Substitutions in a nanobody modelled against a bacterial STAS domain

The target is a STAS domain-containing protein from Gammaproteobacteria.

Target sequence: MDMIMANKTTLNLGSALDIVHVGDLKPRLTTALEKKPHVVLIADKIERADTAGVQLIYSFMQYAKEKDIAVTWQKPSDKLLETVSKLGMSEALGFV

Starting nanobody, numbered sequentially like the target and not by an antibody scheme: EVQLVESGGGLVQAGGSLRLSCVASGIDIRFNAMAWYRQPPGNERDWVATITALSTLYADSVKGRFTVSRDNAKNTLYLQMNSLEPEDTATYYCWDVNDDIWGQGTLVTVSS

Backbone model:
């Protein structure tokens, strides 16, 4: 029980990872870095993504690495994977 | 059905090396953060190392001595431990961070 609660933060990305939503997402990402050595991004319901949203996540991953915090994905949606591939960023986000 | 099974622990002299394995069954770990933790006798579990698709991260106490890796084709996580010290004595656990699944642990004893 205690080990399940101790060592990660989950952050649900909702349905859209795009320019409209990056302003609200950025402080949530920053707060996640202050608590646990692991951050899991839940992306199972993402229906839309654009370059701004994808670049925000990439920047977050680079910043988390500087803080010795691992960032990874839980159940990225097929739509997210497809959109990231069309943007040429699959490797940059760890989908390859 | 879903499980992580560690192996490779044992007794080793200070300065020696061991390689631990963690075999995952019933889950796809390709996109997951996978971590090693250790629990010294009478103490709490401490983070050792983490691997993701893009990065590896290490606790300061093991940097330069331990290497985490994985073989996605074998669904297996590894921890190569070199230059072992008595303070490395612990039960070592692998953890699938995304699915919140722990292995049963493998005991490493480092004698002086």
């Amino acid at each position: 029980m205690d080990m399940i609660m101790a060592n990660k933060t989950t952050l649900n990305l909702g349905s859209a990872l795009d320019i409209v939503h990056v302003g609200d997402l950025k402080p949530r990402l920053t707060t996640a870095l202050e608590k646990k050595p692991h951050v899991v991004l839940i992306a199972d319901k993402i229906e839309r993504a654009d370059t701004a949203g994808v670049q925000l996540i990439y920047s977050f991953m680079q910043y988390a690495k500087e803080k010795d915090i691992a960032v990874t994905w839980q159940k990225p949606s097929d739509k997210l994977l497809e959109t990231v591939s069309k943007l040429g960023m699959s490797e940059a986000l760890g989908f390859v | 059905e879903v499980q992580l099974v560690e192996s490779g622990g044992g007794l080793v002299q200070a300065g020696g090396s061991l390689r631990l394995s963690c075999v995952a069954s019933g889950i796809d770990i390709r996109f997951n953060a996978m971590a090693w933790y250790r629990q010294p006798p009478g103490n709490e579990r401490d983070w050792v190392a983490t691997i993701t698709a893009l990065s590896t991260l290490y606790a300061d106490s093991v940097k330069g001595r331990f290497t985490v890796s994985r073989d996605n084709a074998k669904n297996t996580l590894y921890l190569q431990m070199n230059s072992l010290e008595p303070e490395d004595t612990a039960t070592y656990y692998c953890w699938d961070v995304n699915d919140d699944i722990w292995g049963q642990g493998t005991l490493v004893t480092v004698s002086s």

All structures and outcomes here are computed, so a better or worse design is one whose predicted interface is better or worse, with no experiment behind the judgment.

The first trial makes L57V in CDR2 of the nanobody, and the modelled interface deteriorates sharply. In the starting design, L57 lies against target residues D68, I69 and A70, where a loop runs into a strand. With valine, which is shorter and branches closer to the backbone, the binder cannot be placed reliably. Lost reach may be the cause, though there are no new contacts to confirm it. The starting design remains the running best.

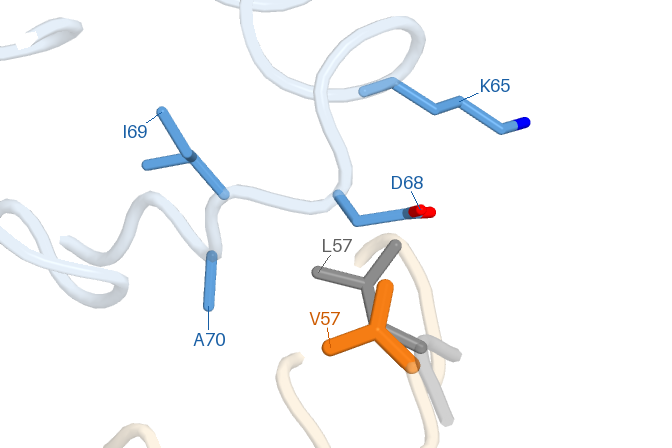
L57V beside target K65, D68, I69 and A70, with the old side chain in gray, the new one in orange and target residues in blue. The close-ups each come from a single predicted structure, whose polar contacts are dashed; only those that persist from model to model count as bonds in the text.

The second trial, V97D+D100Y in CDR3, is predicted to impair binding severely. V97 makes a backbone hydrogen bond to target K8 and rests against K8 and H38, while D100 also touches K8. The variant has no dependable pose. Putting a carboxylate where valine lies against the target could be costly, as could removing the acid next to the lysine, and the pair is discarded without separating these effects.

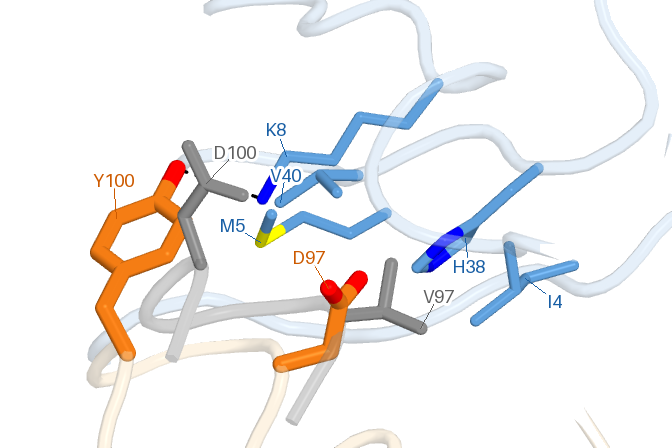
V97D+D100Y with target I4, M5, K8, H38 and V40.

In the third trial, F31L+N98Q comes out far ahead in the prediction. In CDR1, F31 touches target F95 and forms a backbone hydrogen bond to T72; the leucine instead meets V96. In CDR3, N98 contacts T72 and bonds to the backbone of W73, whereas the glutamine keeps the T72 contact and bonds to T72 itself. The binder's V97 also stops packing against K8. Glutamine's extra methylene may place its amide better along the target strand, and leucine may fit the nonpolar end of the target chain better, but neither can be credited alone. Both enter the running best.

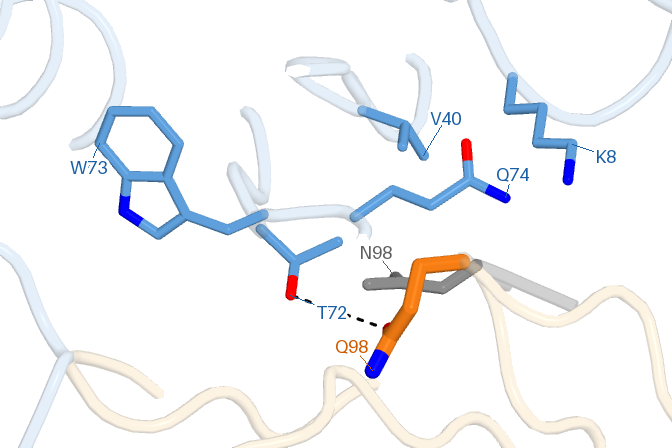
N98Q among target K8, V40, T72, W73 and Q74.

L57K, the fourth trial, is predicted to destabilize the complex greatly. The leucine's contacts with target D68, I69 and A70 give way to an uncertain placement of the whole binder. A lysine could in principle pair with D68, but the result suggests that a long, charged side chain is a poor replacement for a nonpolar one beside A70. Leucine is retained.

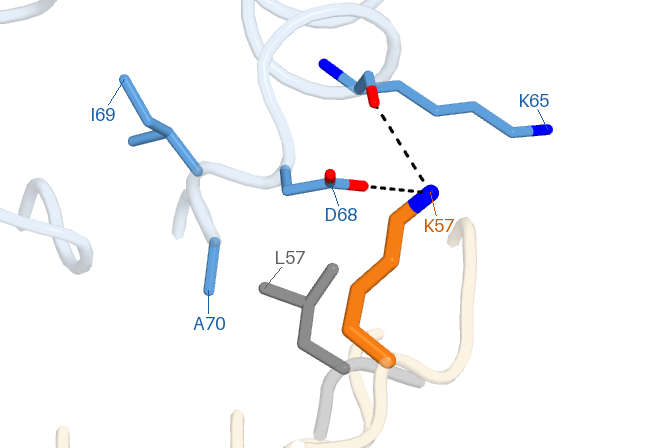
L57K next to target K65, D68, I69 and A70.

With A35T+W95V in the fifth trial, the modelled interface deteriorates badly. A35 in CDR1 only grazes target H38, but W95 in CDR3 spreads across N7, K8 and H38. No credible pose emerges for the variant. Valine cannot cover the area of an indole ring, which is a plausible explanation, although threonine might also crowd the histidine. Neither substitution is kept.

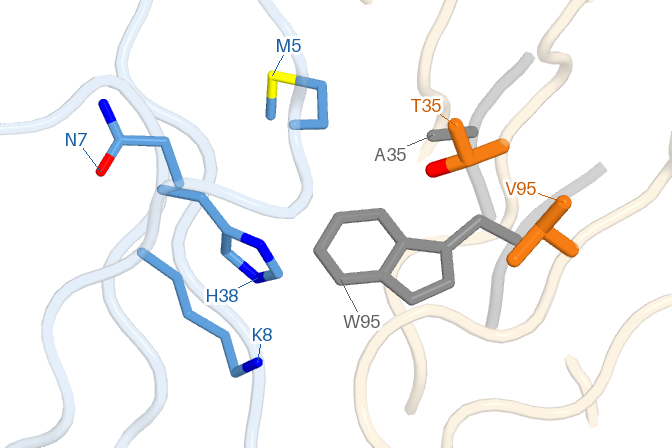
A35T+W95V near target M5, N7, K8 and H38.

The sixth trial makes L57V again, now alongside L31 and Q98, and it is predicted to improve binding. The valine keeps the leucine's contacts with target D68 and A70 and gives up I69. Elsewhere on the binder, L54 gains a contact with M61 in a target helix, and Q98 adds a hydrogen bond to the backbone of W73. The smaller side chain may let the binder settle slightly differently. Since the same substitution does so poorly in the starting design, its effect evidently depends on the other residues, and short reach cannot be a general objection to it. V57 joins the running best.

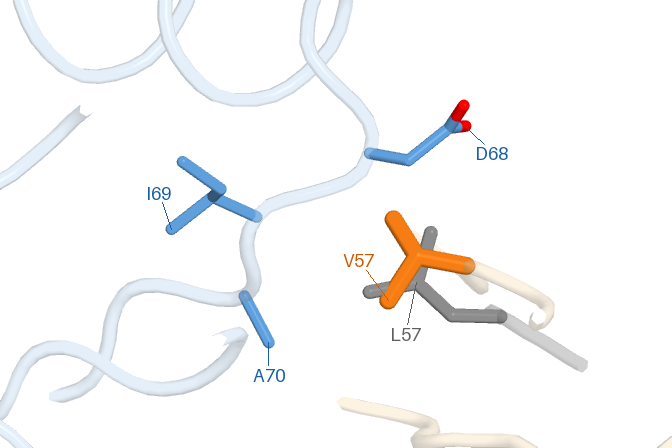
L57V against target D68, I69 and A70.

S55T+V57A, in the seventh trial, is predicted to be very harmful. In the running best, S55 of CDR2 touches the helical target residue K65, and V57 covers D68 and A70. The variant yields no trustworthy arrangement. Alanine may leave too little side chain to meet A70, or the added methyl of threonine may disturb the CDR2 turn. The running best is unchanged.

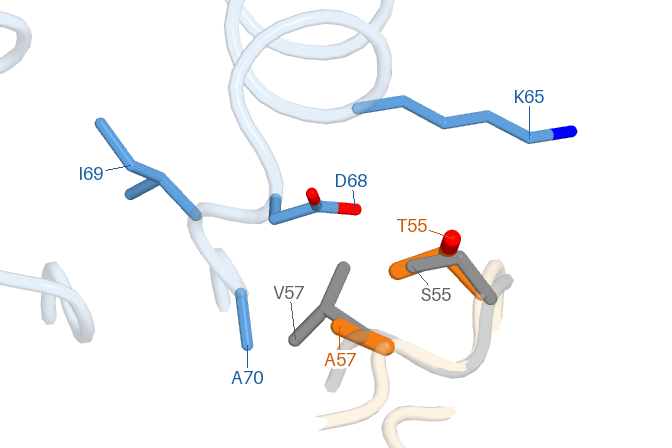
S55T+V57A with target K65, D68, I69 and A70.

The eighth trial, V97Q, falls far behind in the prediction. Valine here supplies a backbone hydrogen bond to target K8 and a contact with H38, and with glutamine the binding mode becomes uncertain. Glutamine has the same backbone groups, so the difficulty presumably lies in the side chain. Compact, beta-branched valine favors an extended backbone and may hold this segment against the target strand as a long, polar residue does not. V97 stays.

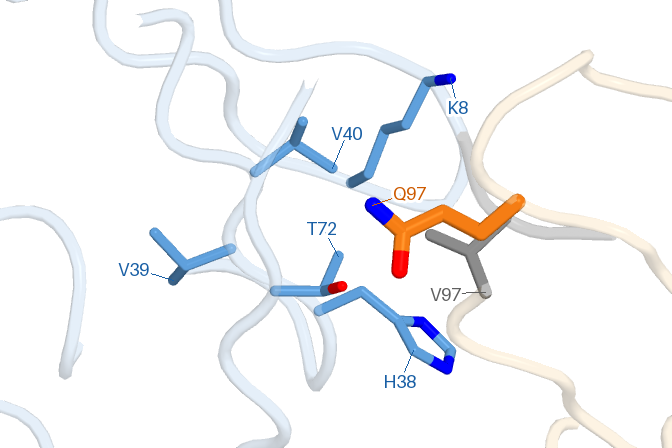
V97Q, laid onto the earlier design's pose, with target K8, H38, V39, V40 and T72.

In the ninth trial, Y58H is predicted to be harmless, leaving the design about level with the running best. This CDR2 tyrosine merely brushes target D68, and the histidine makes no lasting contact. The position seems peripheral enough to accept a smaller, more polar ring. With nothing gained, tyrosine is kept.

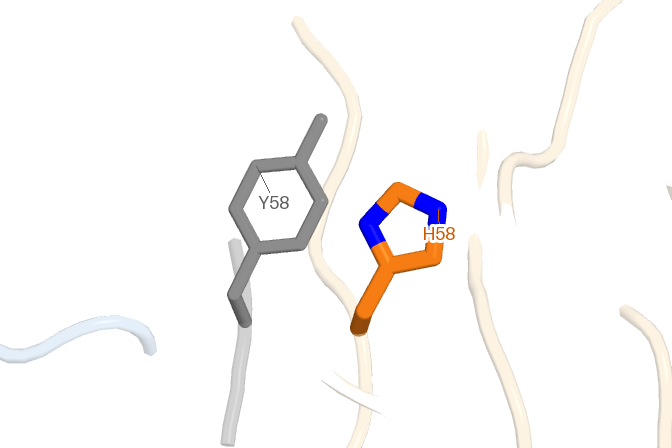
Y58H, with no target residue near enough to be drawn.

The modelled interface improves with D28E+M34L in the tenth trial. Neither CDR1 position holds a steady contact with the target before or after, so the contacts do not explain the gain. An indirect effect on the shape of the loop or the packing beneath it is conceivable. Both substitutions are carried forward.

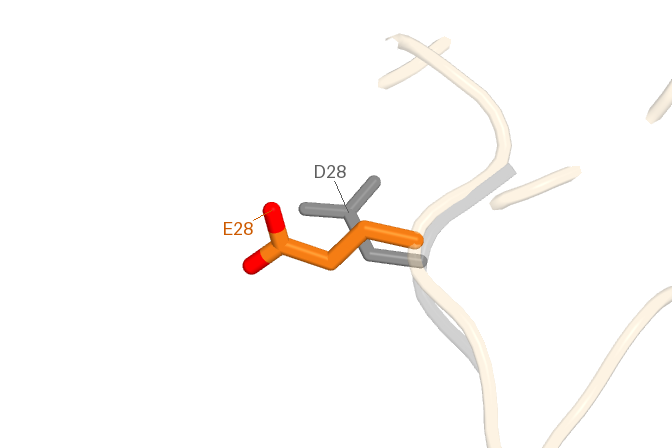
D28E, which has no target residue close enough to show.

The eleventh trial combines W95I+V97S and is predicted to impair binding heavily. Isoleucine retains none of the tryptophan's contacts with target N7, K8 and H38. Serine touches H38 and hydrogen-bonds to it, but valine's backbone bond to K8 is gone. The binder's framework residues Y37 and W47 lose their packing against H38, and its A33 leaves T72. New contacts from T52 to target T72 and from V57 to I69, and a salt bridge from D100 to K8, do not compensate. The aromatic cover around H38 appears to matter more than these gains, and the pair is dropped.

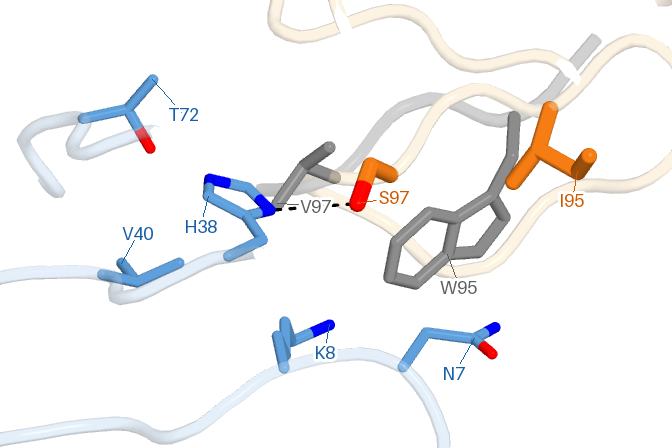
W95I+V97S among target N7, K8, H38, V40 and T72.

R30W+T50R, the twelfth trial, is predicted to destabilize the complex severely. R30 in CDR1 makes only a glancing contact with target V96, whereas T50 in CDR2 hydrogen-bonds to H38 and sits against both H38 and A70. The variant cannot be positioned with confidence. Arginine is probably too large for the space that threonine occupies, though a contribution from the tryptophan cannot be excluded. The running best keeps R30 and T50.

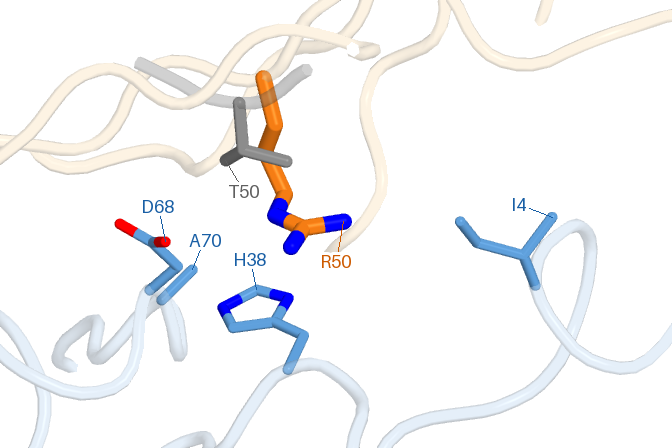
T50R with target I4, H38, D68 and A70.

In the thirteenth trial, A35N+Y58R comes out far behind in the prediction. The original residues touch the target only lightly, A35 at H38 and Y58 at D68, yet the variant has no reliable pose, so lost contacts are an unlikely explanation. Both trials that enlarge position 35 fare badly, which hints at limited room near H38, but each includes another substitution. This pair is also set aside.

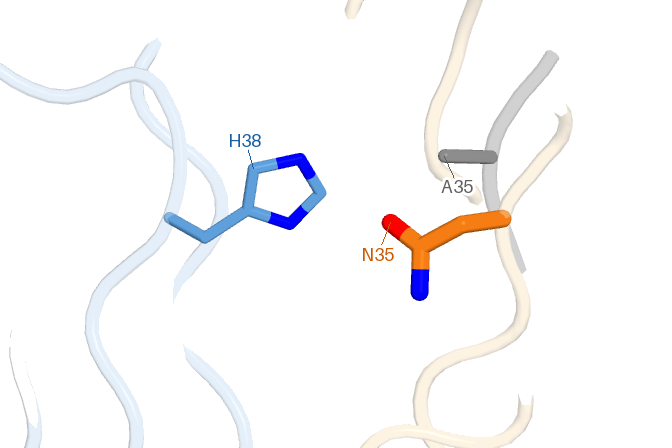
A35N beside target H38.

The fourteenth trial makes V97L, and the modelled interface deteriorates drastically. In place of valine's backbone bond to target K8 and its contact with H38, there is no settled binding mode. Leucine is nonpolar like valine, so hydrophobicity alone is not enough. Together with V97Q, this points to a need for valine's size or its branching next to the backbone. Valine is retained.

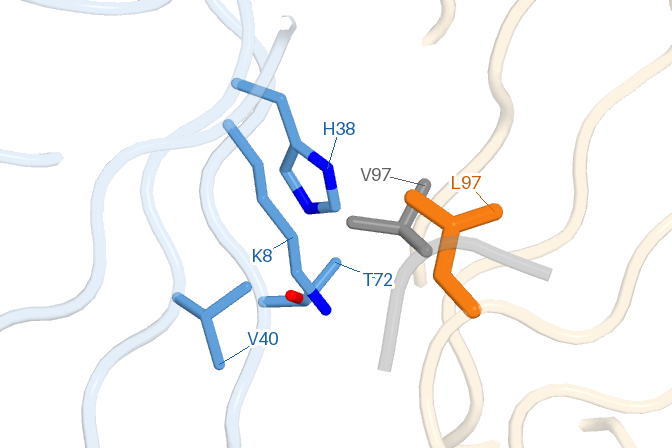
V97L with target K8, H38, V40 and T72.

A53H in the fifteenth trial is predicted to be harmful. The CDR2 alanine rests against G94 in the target's terminal loop. Histidine keeps that contact, reaches V96 and hydrogen-bonds to its backbone, and the binder's V57 regains I69. However, neighboring L54 loses target M61. The larger ring may draw CDR2 away from the helix, trading a useful nonpolar contact for a bond to a chain end that is probably mobile. A53 remains in the running best.

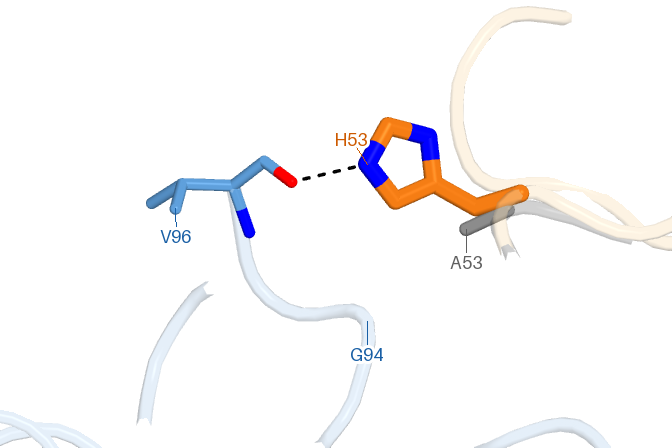
A53H against target G94 and V96.

The sixteenth trial, L54N+V97S, is predicted to impair binding greatly. L54 nestles among target M61, A92, L93 and G94, while asparagine only skims K65. The pose shifts, and S97 contacts T72 and bonds to T72 and the W73 backbone, abandoning valine's partners K8 and H38. The binder's Y37 and W47 form hydrogen bonds to H38 and its W95 reaches V40, but Y37 loses its bond to N7 and its packing against H38, and T52 leaves A70. The new polar contacts seem a poor exchange for the leucine's hydrophobic site and the original alignment of CDR3. Neither substitution is adopted.

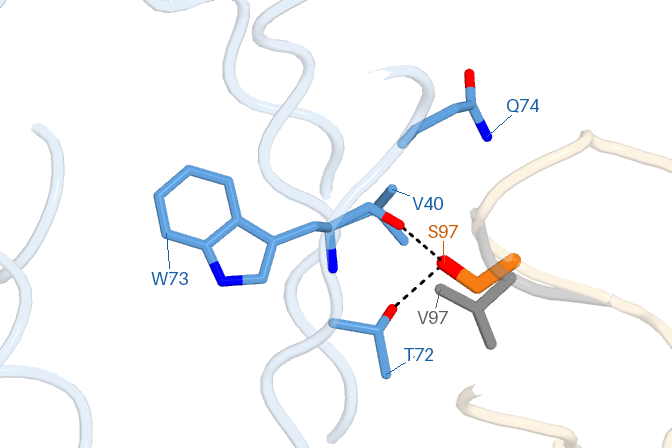
V97S, with the old binder laid onto the new pose, near target V40, T72, W73 and Q74.

With L31Y+S55I in the seventeenth trial, the design comes out behind in the prediction. L31 lies against target F95 and V96, whereas tyrosine leaves both and makes only a faint contact with T72. Isoleucine touches K65 as serine does, and the binder's V57 loses A70. The lost nonpolar contacts could account for the decline, although the two substitutions cannot be judged separately. The running best stands.

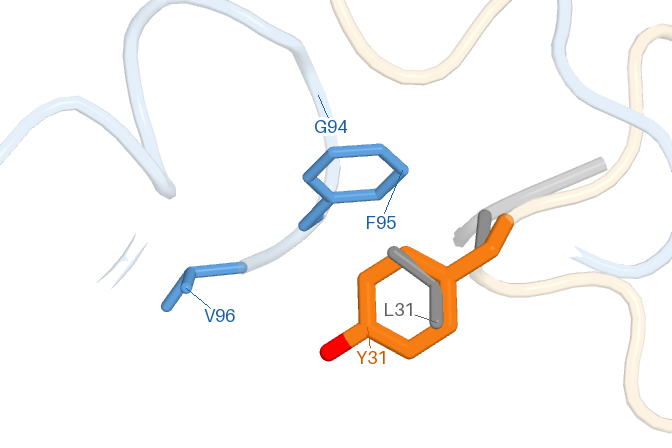
L31Y with target G94, F95 and V96.

L54F+S55G, the eighteenth trial, is predicted to destabilize the complex substantially. Phenylalanine keeps the leucine's contacts with target M61, L93 and G94 and adds a backbone hydrogen bond to K65, but loses A92. Glycine leaves only a trace of serine's contact with K65. A flat ring may fit this site less well than leucine, and glycine may loosen the turn. The pair is not kept.

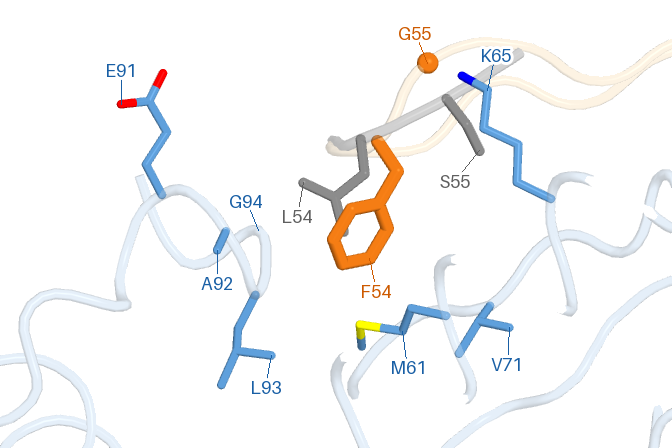
L54F+S55G among target M61, K65, V71, E91, A92, L93 and G94.

The best design overall is the one reached in the tenth trial, carrying D28E+F31L+M34L+L57V+N98Q. It comes out far ahead of the starting nanobody in the prediction, and its interface is modelled with confidence.

Final sequence: EVQLVESGGGLVQAGGSLRLSCVASGIEIRLNALAWYRQPPGNERDWVATITALSTVYADSVKGRFTVSRDNAKNTLYLQMNSLEPEDTATYYCWDVQDDIWGQGTLVTVSS

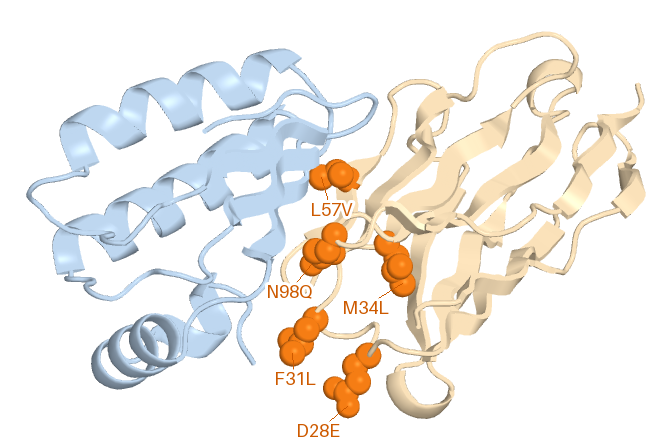
The final complex, with the target in pale blue, the binder in pale orange and side chains that differ from the start as orange spheres.

The predictions favor a binder that surrounds target H38 and follows the neighboring strands. Aromatic Y37, W47 and W95 cover the histidine, with Y37 also bonding to N7 and W95 extending over N7 and K8, while the small hydroxyl-bearing T50 bonds to H38. Position 97 is best left as valine, with its backbone bonded to target K8, since glutamine and leucine are each predicted to be very harmful alone. Glutamine at 98 provides hydrogen bonds to target K8, T72 and W73, though its benefit is seen only together with L31.

Around this center, the predictions favor modest aliphatic side chains: L31 against target F95 and V96, A53 against G94, L54 between M61 and A92 to G94, and V57 against D68 and A70, the last only in a suitable background. S55 meets target K65, and the framework's K63 forms a salt bridge with D68, although the binder's like-charged D60 lies nearby. Lysine at 57 and histidine at 53 are disfavored. Paired substitutions also caution against shrinking W95, enlarging A35 or T50, and replacing L54 or S55. In these models, an added hydrogen bond or salt bridge does not make up for disrupting the close fit around target H38 or M61.